# Fitting a helical minibinder to ACR

How can a small protein grip a surface where hydrophobic and aromatic side chains, many of them on loops, lie among arginines? This site on ACR, from Haloferacales, asks a 67-residue minibinder to cover nonpolar groups while accommodating their polar neighbours. All effects on binding described here come from computed structures, not from experiments.

Target sequence: MHLEHISRTDGSVKTLATDVEIATTLCARVRGLMFRRDFSIGSALVFRFNRVSYRRIHMLFVYTDLDVLWLKDNTVSECAQLSAWYGIGTANADTVIELPAGVADAVTVGDTVQINIDI

Starting binder: SRIERLAMDLLDYFDSEEKKDKTEDEAAFLKRFGEKVNEALEKNPDLSEKDKMKLIKLYAFVKDQLQ

Structure prediction before any mutation:
Amino acid sequence: MHLEHISRTDGSVKTLATDVEIATTLCARVRGLMFRRDFSIGSALVFRFNRVSYRRIHMLFVYTDLDVLWLKDNTVSECAQLSAWYGIGTANADTVIELPAGVADAVTVGDTVQINIDI
Amino acid sequence: SRIERLAMDLLDYFDSEEKKDKTEDEAAFLKRFGEKVNEALEKNPDLSEKDKMKLIKLYAFVKDQLQ
């Protein structure tokens, strides 16, 4: 699995991550990246939900700044960089993606971000 | 640190309980999780106010994610 960004403006494609983790249990969603010291470039944590709703992201016990993307049907509805420990963000989404800070600098609202299966 | 260990232990409790009883009402689970947070605070009265607040925020975060 890898995570791709497709720019709405010029159609360019960029790989955001090659080590994609999907949070599948409630405890995995609650824990998120808490206590992790090894979340580096190439990694992504993905939260999938069955419907669009407000998705609040807290950075409590998260040791590094993160880029966070809120998606509706693979279209970016919001993006933010959240500070370690203190950051908070909320947007309507059916998917939330957490990346190391700086990885999503080129991503803007309206762009496409999607998970592709490696062939 | 001790506060990180306490928070990790609370979330390990959460994970363990989720795996044991998947039919439990979320409100009943949240009550027991809150009791565990209170126990951790009571057993560690020498924690700084900043660290105590981290455990209180952890409870609030878990509550928010279950609702």

Each variant is compared with the parent sequence, the best design up to that point. Mutations are always in the binder.

## p.Asp12Ala

What follows from trimming this helix 1 aspartate to alanine?

Result: Predicted affinity is about the same, and the parent sequence stays. Asp12 forms a salt bridge with target Arg31, whereas alanine has no steady partner, so the bridge appears dispensable.

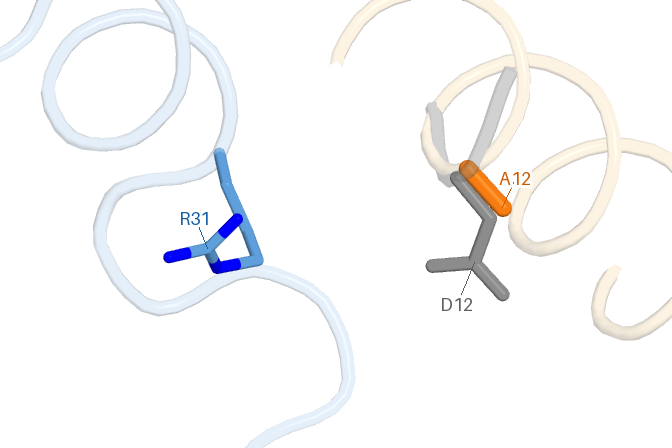
The p.Asp12Ala site, with the old side chain gray, the new one orange and target Arg31 blue. Here and below, any dashes link polar atoms that lie close in one sampled model; only those that persist from model to model count as bonds in the text.

## p.Ala7Phe and p.Glu18Tyr

How does helix 1 fare with two more aromatic rings?

Result: Computed binding goes down sharply, and the pair is dropped. In the parent sequence, Ala7 rests against target Phe35 and Phe61, while Glu18 hydrogen-bonds to the backbone of target Leu26 and Cys27. The variant cannot be placed reliably on the target, and neither mutation can be singled out.

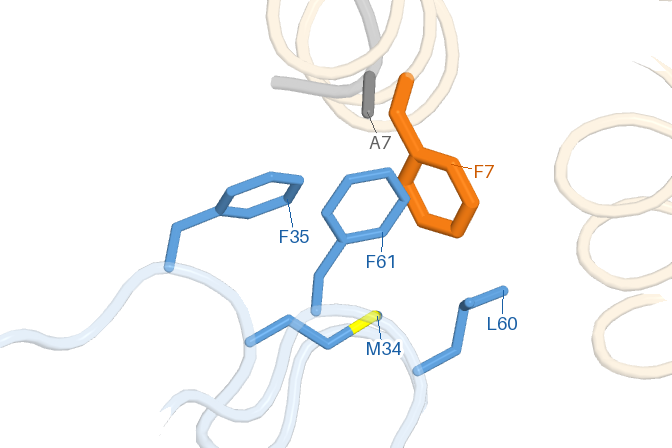
The p.Ala7Phe site with target Met34, Phe35, Leu60 and Phe61.

## p.Leu58Gln

What happens when an amide replaces this helix 3 leucine?

Result: The variant is a poorer predicted binder and is set aside. Leu58 sits against target Met34, but glutamine only grazes target Met34 and Leu60, and binder Phe61 also loses that methionine. A polar group probably covers this oily patch less well.

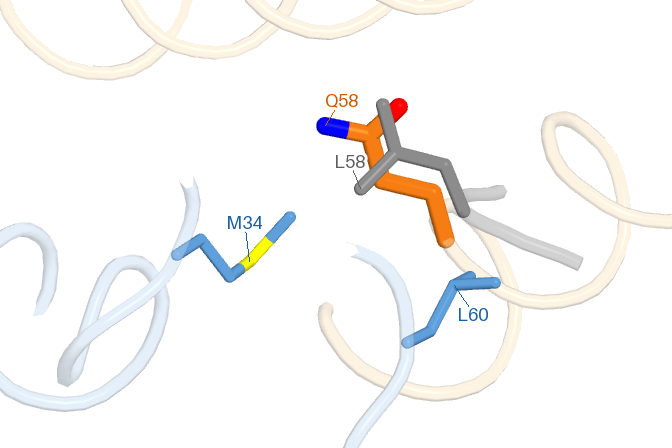
The p.Leu58Gln site with target Met34 and Leu60.

## p.Asp21Gly

Does glycine in the loop after helix 1 matter?

Result: Predicted affinity is much higher, and this variant becomes the parent sequence. Neither residue contacts the target steadily. Elsewhere, binder Glu18 gains a hydrogen bond to target Thr25, binder Glu4 exchanges a salt bridge with target Arg37 for contact with target Trp85, and binder Phe14 loses packing. These shifts do not clearly explain the gain; glycine's backbone freedom may let the helices settle differently.

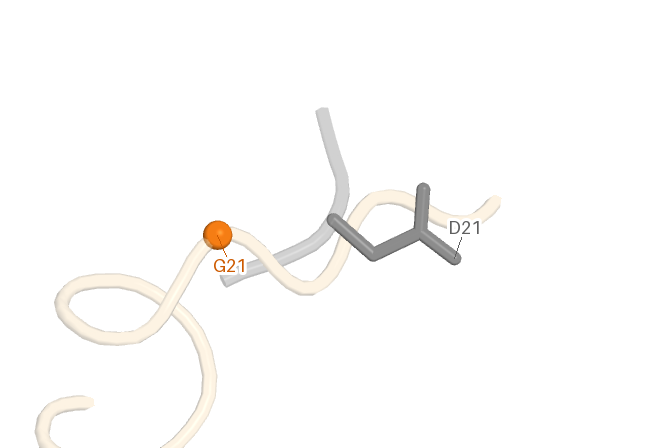
The p.Asp21Gly site, with the old binder laid onto the new pose.

## p.Ala7Leu

What does leucine do at position 7 of helix 1?

Result: It is expected to reduce affinity greatly, so alanine stays. Both residues touch target Phe35 and Phe61, but the binder loses contacts with target Trp85, Thr25 and Arg29. The extra bulk plausibly pushes a close-fitting helix out of position.

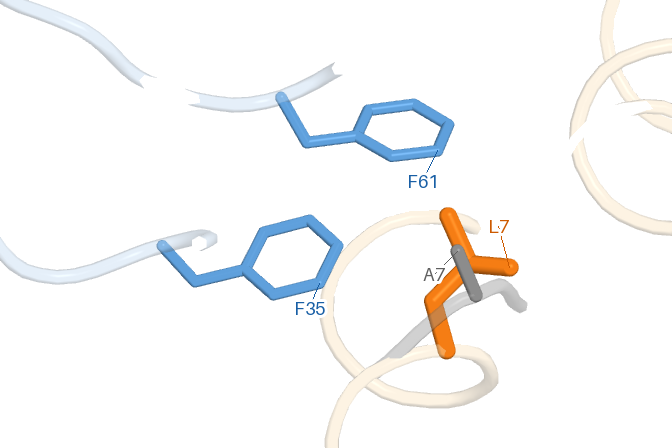
The p.Ala7Leu site with target Phe35 and Phe61.

## p.Phe61Tyr

What comes of adding a hydroxyl to the binder's Phe61, in helix 3?

Result: Computed binding holds level, and the parent sequence is retained. Tyrosine keeps the contact with target His58 and adds target Met34, so an extra contact need not bring a benefit.

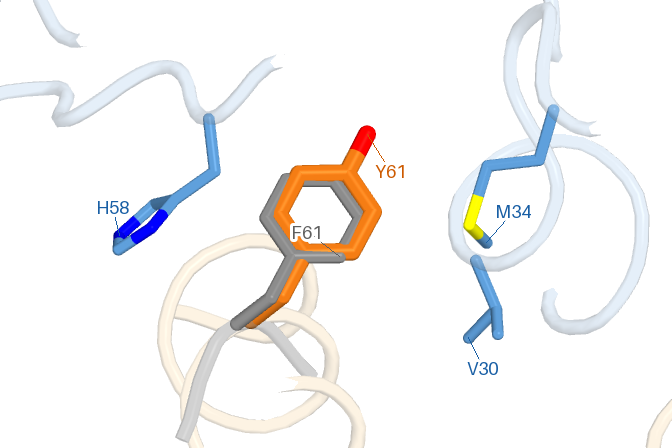
The p.Phe61Tyr site with target Val30, Met34 and His58.

## p.Glu24Tyr and p.Phe61Leu

How does a loop tyrosine combine with leucine in helix 3?

Result: Predicted affinity is lower, and neither mutation is kept. Position 24 only brushes target Leu26, before and after. Leu61 retains target His58 and adds target Met34. The contacts do not explain the decline or show which mutation causes it.

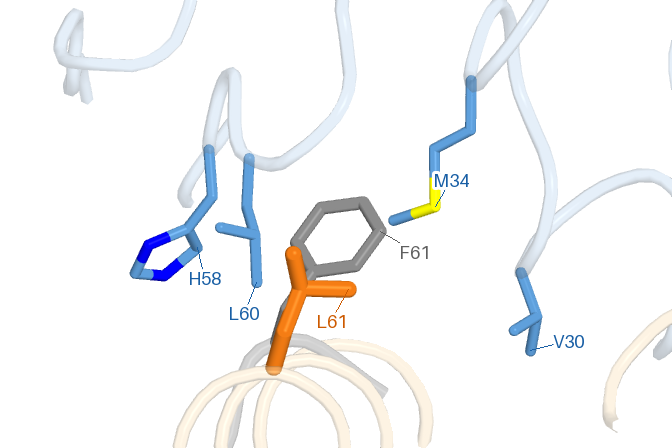
The p.Phe61Leu site with target Val30, Met34, His58 and Leu60.

## p.Phe14Lys and p.Phe61Tyr

What if Tyr61 is accompanied by lysine in helix 1?

Result: This is a far poorer predicted binder, and it is discarded. Phe14 only skims target Cys27, while Lys14 lies against target Val30. Tyr61 keeps target His58, meets Val30 and hydrogen-bonds to its backbone. Since p.Phe61Tyr alone is neutral, suspicion falls on the lysine, alone or in combination, perhaps because it brings a charge onto a nonpolar surface.

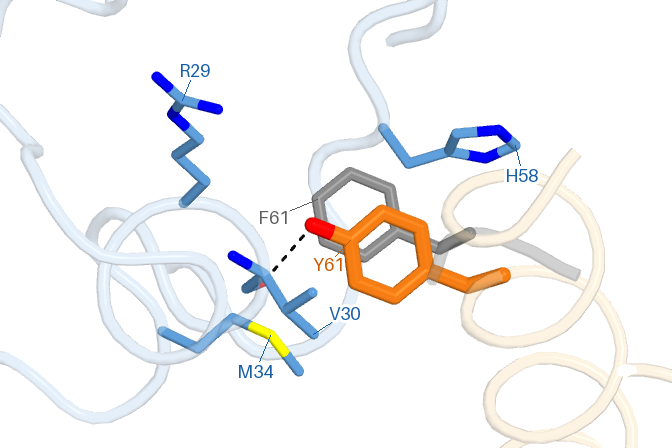
The p.Phe61Tyr site with target Arg29, Val30, Met34 and His58.

## p.Ala7Phe and p.Lys54Tyr

What is the effect of new rings in both helix 1 and helix 3?

Result: Computed binding goes down steeply, and the parent sequence stands. Phe7 contacts target Met34 and Phe35, where alanine meets target Phe35 and Phe61. Tyr54 hardly reaches target Leu60, against which Lys54 rests. Crowding at position 7 would agree with p.Ala7Leu, though this pair does not isolate it.

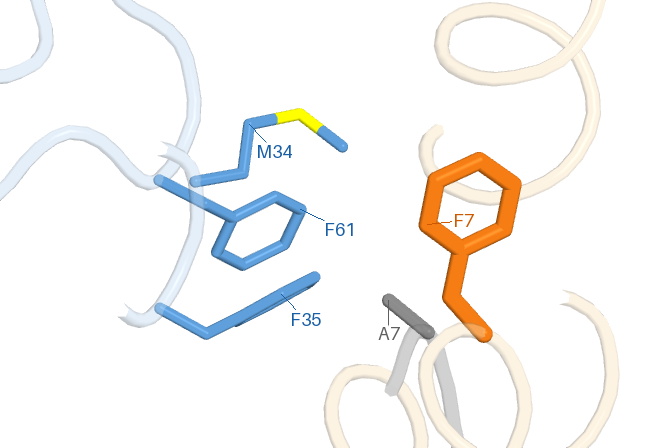
The p.Ala7Phe site with target Met34, Phe35 and Phe61.

## p.Glu4Ser

How does the binder respond to serine near the start of helix 1?

Result: Predicted affinity is essentially unchanged, and Glu4 remains. Glutamate touches target Phe61, Tyr63 and Trp85 and hydrogen-bonds to the tyrosine. Serine keeps only target Phe61, suggesting that the other contacts add little on balance.

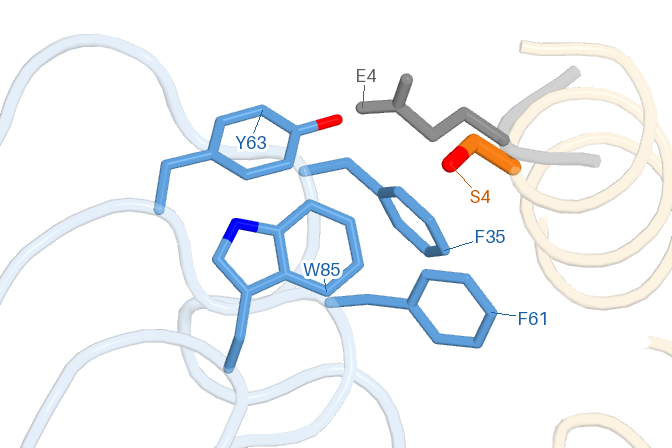
The p.Glu4Ser site with target Phe35, Phe61, Tyr63 and Trp85.

## p.Phe29Tyr

Does tyrosine differ from phenylalanine at this helix 2 position?

Result: It is expected neither to help nor to hurt binding, and is not adopted. Either ring lies against target Leu26 and Val30, and the hydroxyl finds no target partner.

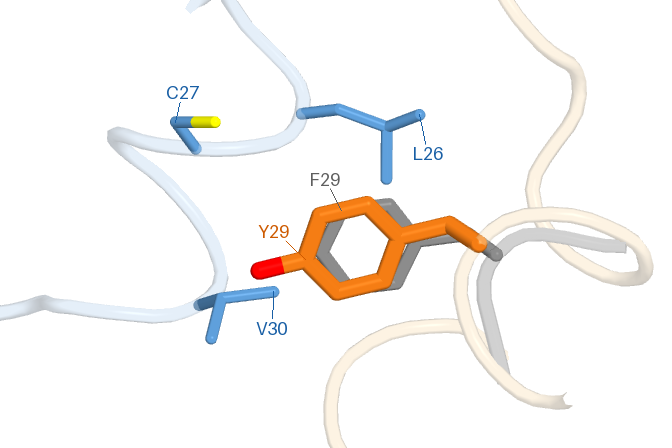
The p.Phe29Tyr site with target Leu26, Cys27 and Val30.

## p.Phe61Ile

What happens with isoleucine at binder position 61?

Result: Computed binding goes up, and Ile61 joins Gly21 in the parent sequence. Phenylalanine contacts only target His58, whereas isoleucine also reaches target Met34 and Leu60. Tyrosine and leucine reach that methionine too, in variants that show no gain, so isoleucine's shape and its fit against target Leu60 are the likelier explanation.

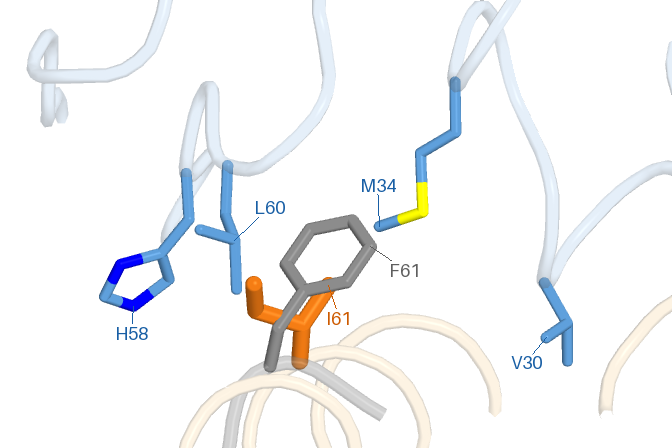
The p.Phe61Ile site with target Val30, Met34, His58 and Leu60.

## p.Phe14Leu and p.Ile56His

How do leucine in helix 1 and histidine in helix 3 fare together?

Result: The variant is a better predicted binder, and both mutations enter the parent sequence. Where Phe14 only grazes target Cys27, Leu14 nestles against target Leu26, Cys27 and Val30. Position 56 has no steady target contact in either form. Closer packing at 14 is a plausible reason, but an indirect effect of His56 cannot be excluded.

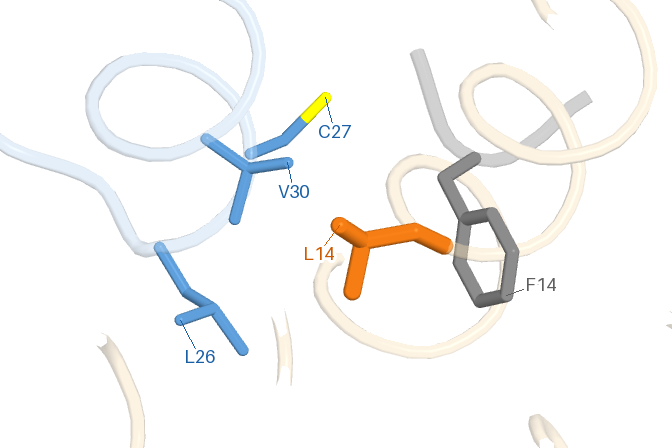
The p.Phe14Leu site with target Leu26, Cys27 and Val30.

## p.Asp12Asn

What if position 12 keeps its size but loses its charge?

Result: Computed binding stays about level, so the parent sequence is unchanged. The salt bridge to target Arg31 disappears with nothing in its place, as it does with alanine.

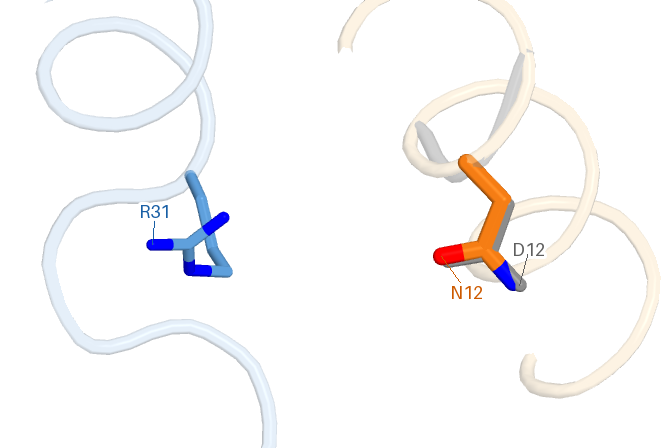
The p.Asp12Asn site with target Arg31.

## p.Glu18Pro

What does proline do near the end of helix 1?

Result: It is expected to hurt binding severely and is rejected. Glu18 touches target Thr25 and Leu26 and hydrogen-bonds to the backbone of target Leu26 and Cys27. Proline makes no lasting contact, and binder Leu14 and Thr23 also lose target Leu26. Besides removing those bonds, proline may distort the helix.

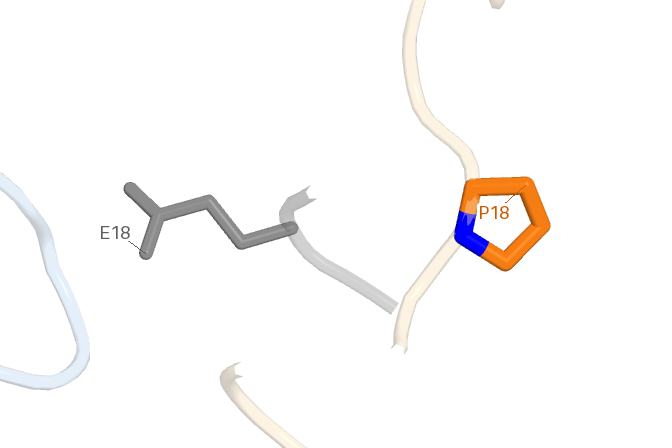
The p.Glu18Pro site, with the old binder laid onto the new pose.

## p.Glu18Lys

What follows from reversing the charge at position 18?

Result: Predicted affinity is much lower, and glutamate stays. Lysine still touches target Leu26, but the backbone hydrogen bonds are gone. Because lysine suits helices, this points to the carboxylate itself, which can accept bonds from backbone NH groups where the target helix begins.

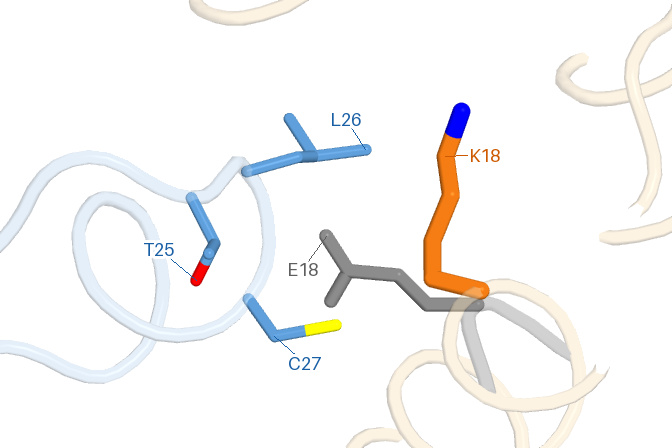
The p.Glu18Lys site with target Thr25, Leu26 and Cys27.

## p.Asp12Trp

How does a bulky tryptophan behave at position 12?

Result: The variant is a comparable predicted binder and is not carried forward. Tryptophan gives up the bridge to target Arg31 and finds no steady contact, probably because it can point toward solvent.

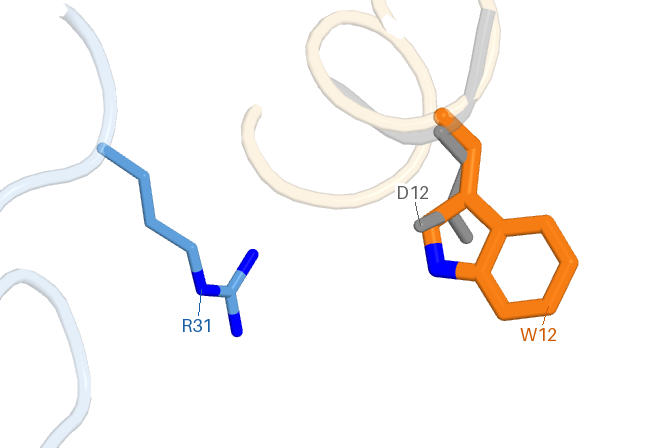
The p.Asp12Trp site with target Arg31.

## p.Met8Gln

What happens when glutamine replaces this helix 1 methionine?

Result: Computed binding is about the same, and Met8 is retained. Both side chains lie against target Phe35, so glutamine's similar length may be enough here.

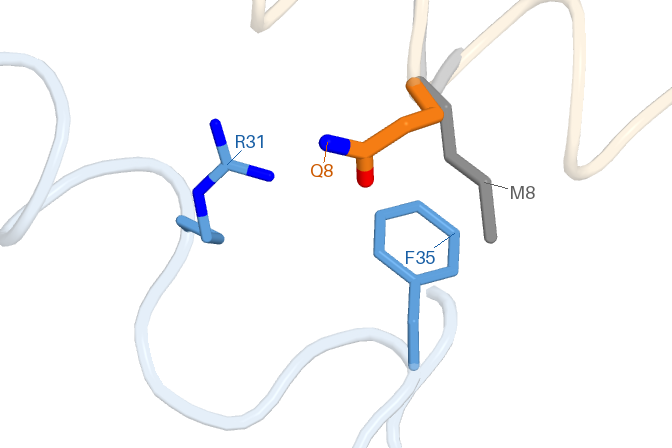
The p.Met8Gln site with target Arg31 and Phe35.

## What this target wants from a binder

The best design overall carries p.Phe14Leu, p.Asp21Gly, p.Ile56His and p.Phe61Ile, and its predicted affinity is much higher than that of the starting binder.

Final binder: SRIERLAMDLLDYLDSEEKKGKTEDEAAFLKRFGEKVNEALEKNPDLSEKDKMKLHKLYAIVKDQLQ

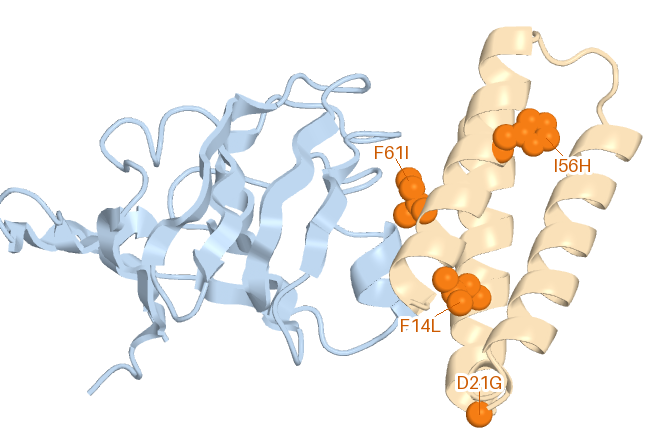
The final complex, with the target pale blue, the binder pale orange and side chains that differ from the start as orange spheres.

Helices 1 and 3 carry most of this confidently predicted interface. In helix 1, the predictions favor a small alanine at 7, against target Phe35 and Phe61, and glutamate at 18, bonded to the backbone of target Leu26 and Cys27. They also favor leucine at 14 beside target Val30, although it is tested only together with His56. In helix 3 they prefer leucine to glutamine at 58, and isoleucine at 61 against target His58 and Leu60. Glycine is favored at loop position 21 despite making no steady contact.

Binder positions 4, 8, 12 and 29 tolerate the replacements tried. The predictions argue against bulk at 7, lysine at 14, a polar side chain at 58 and loss of the carboxylate at 18.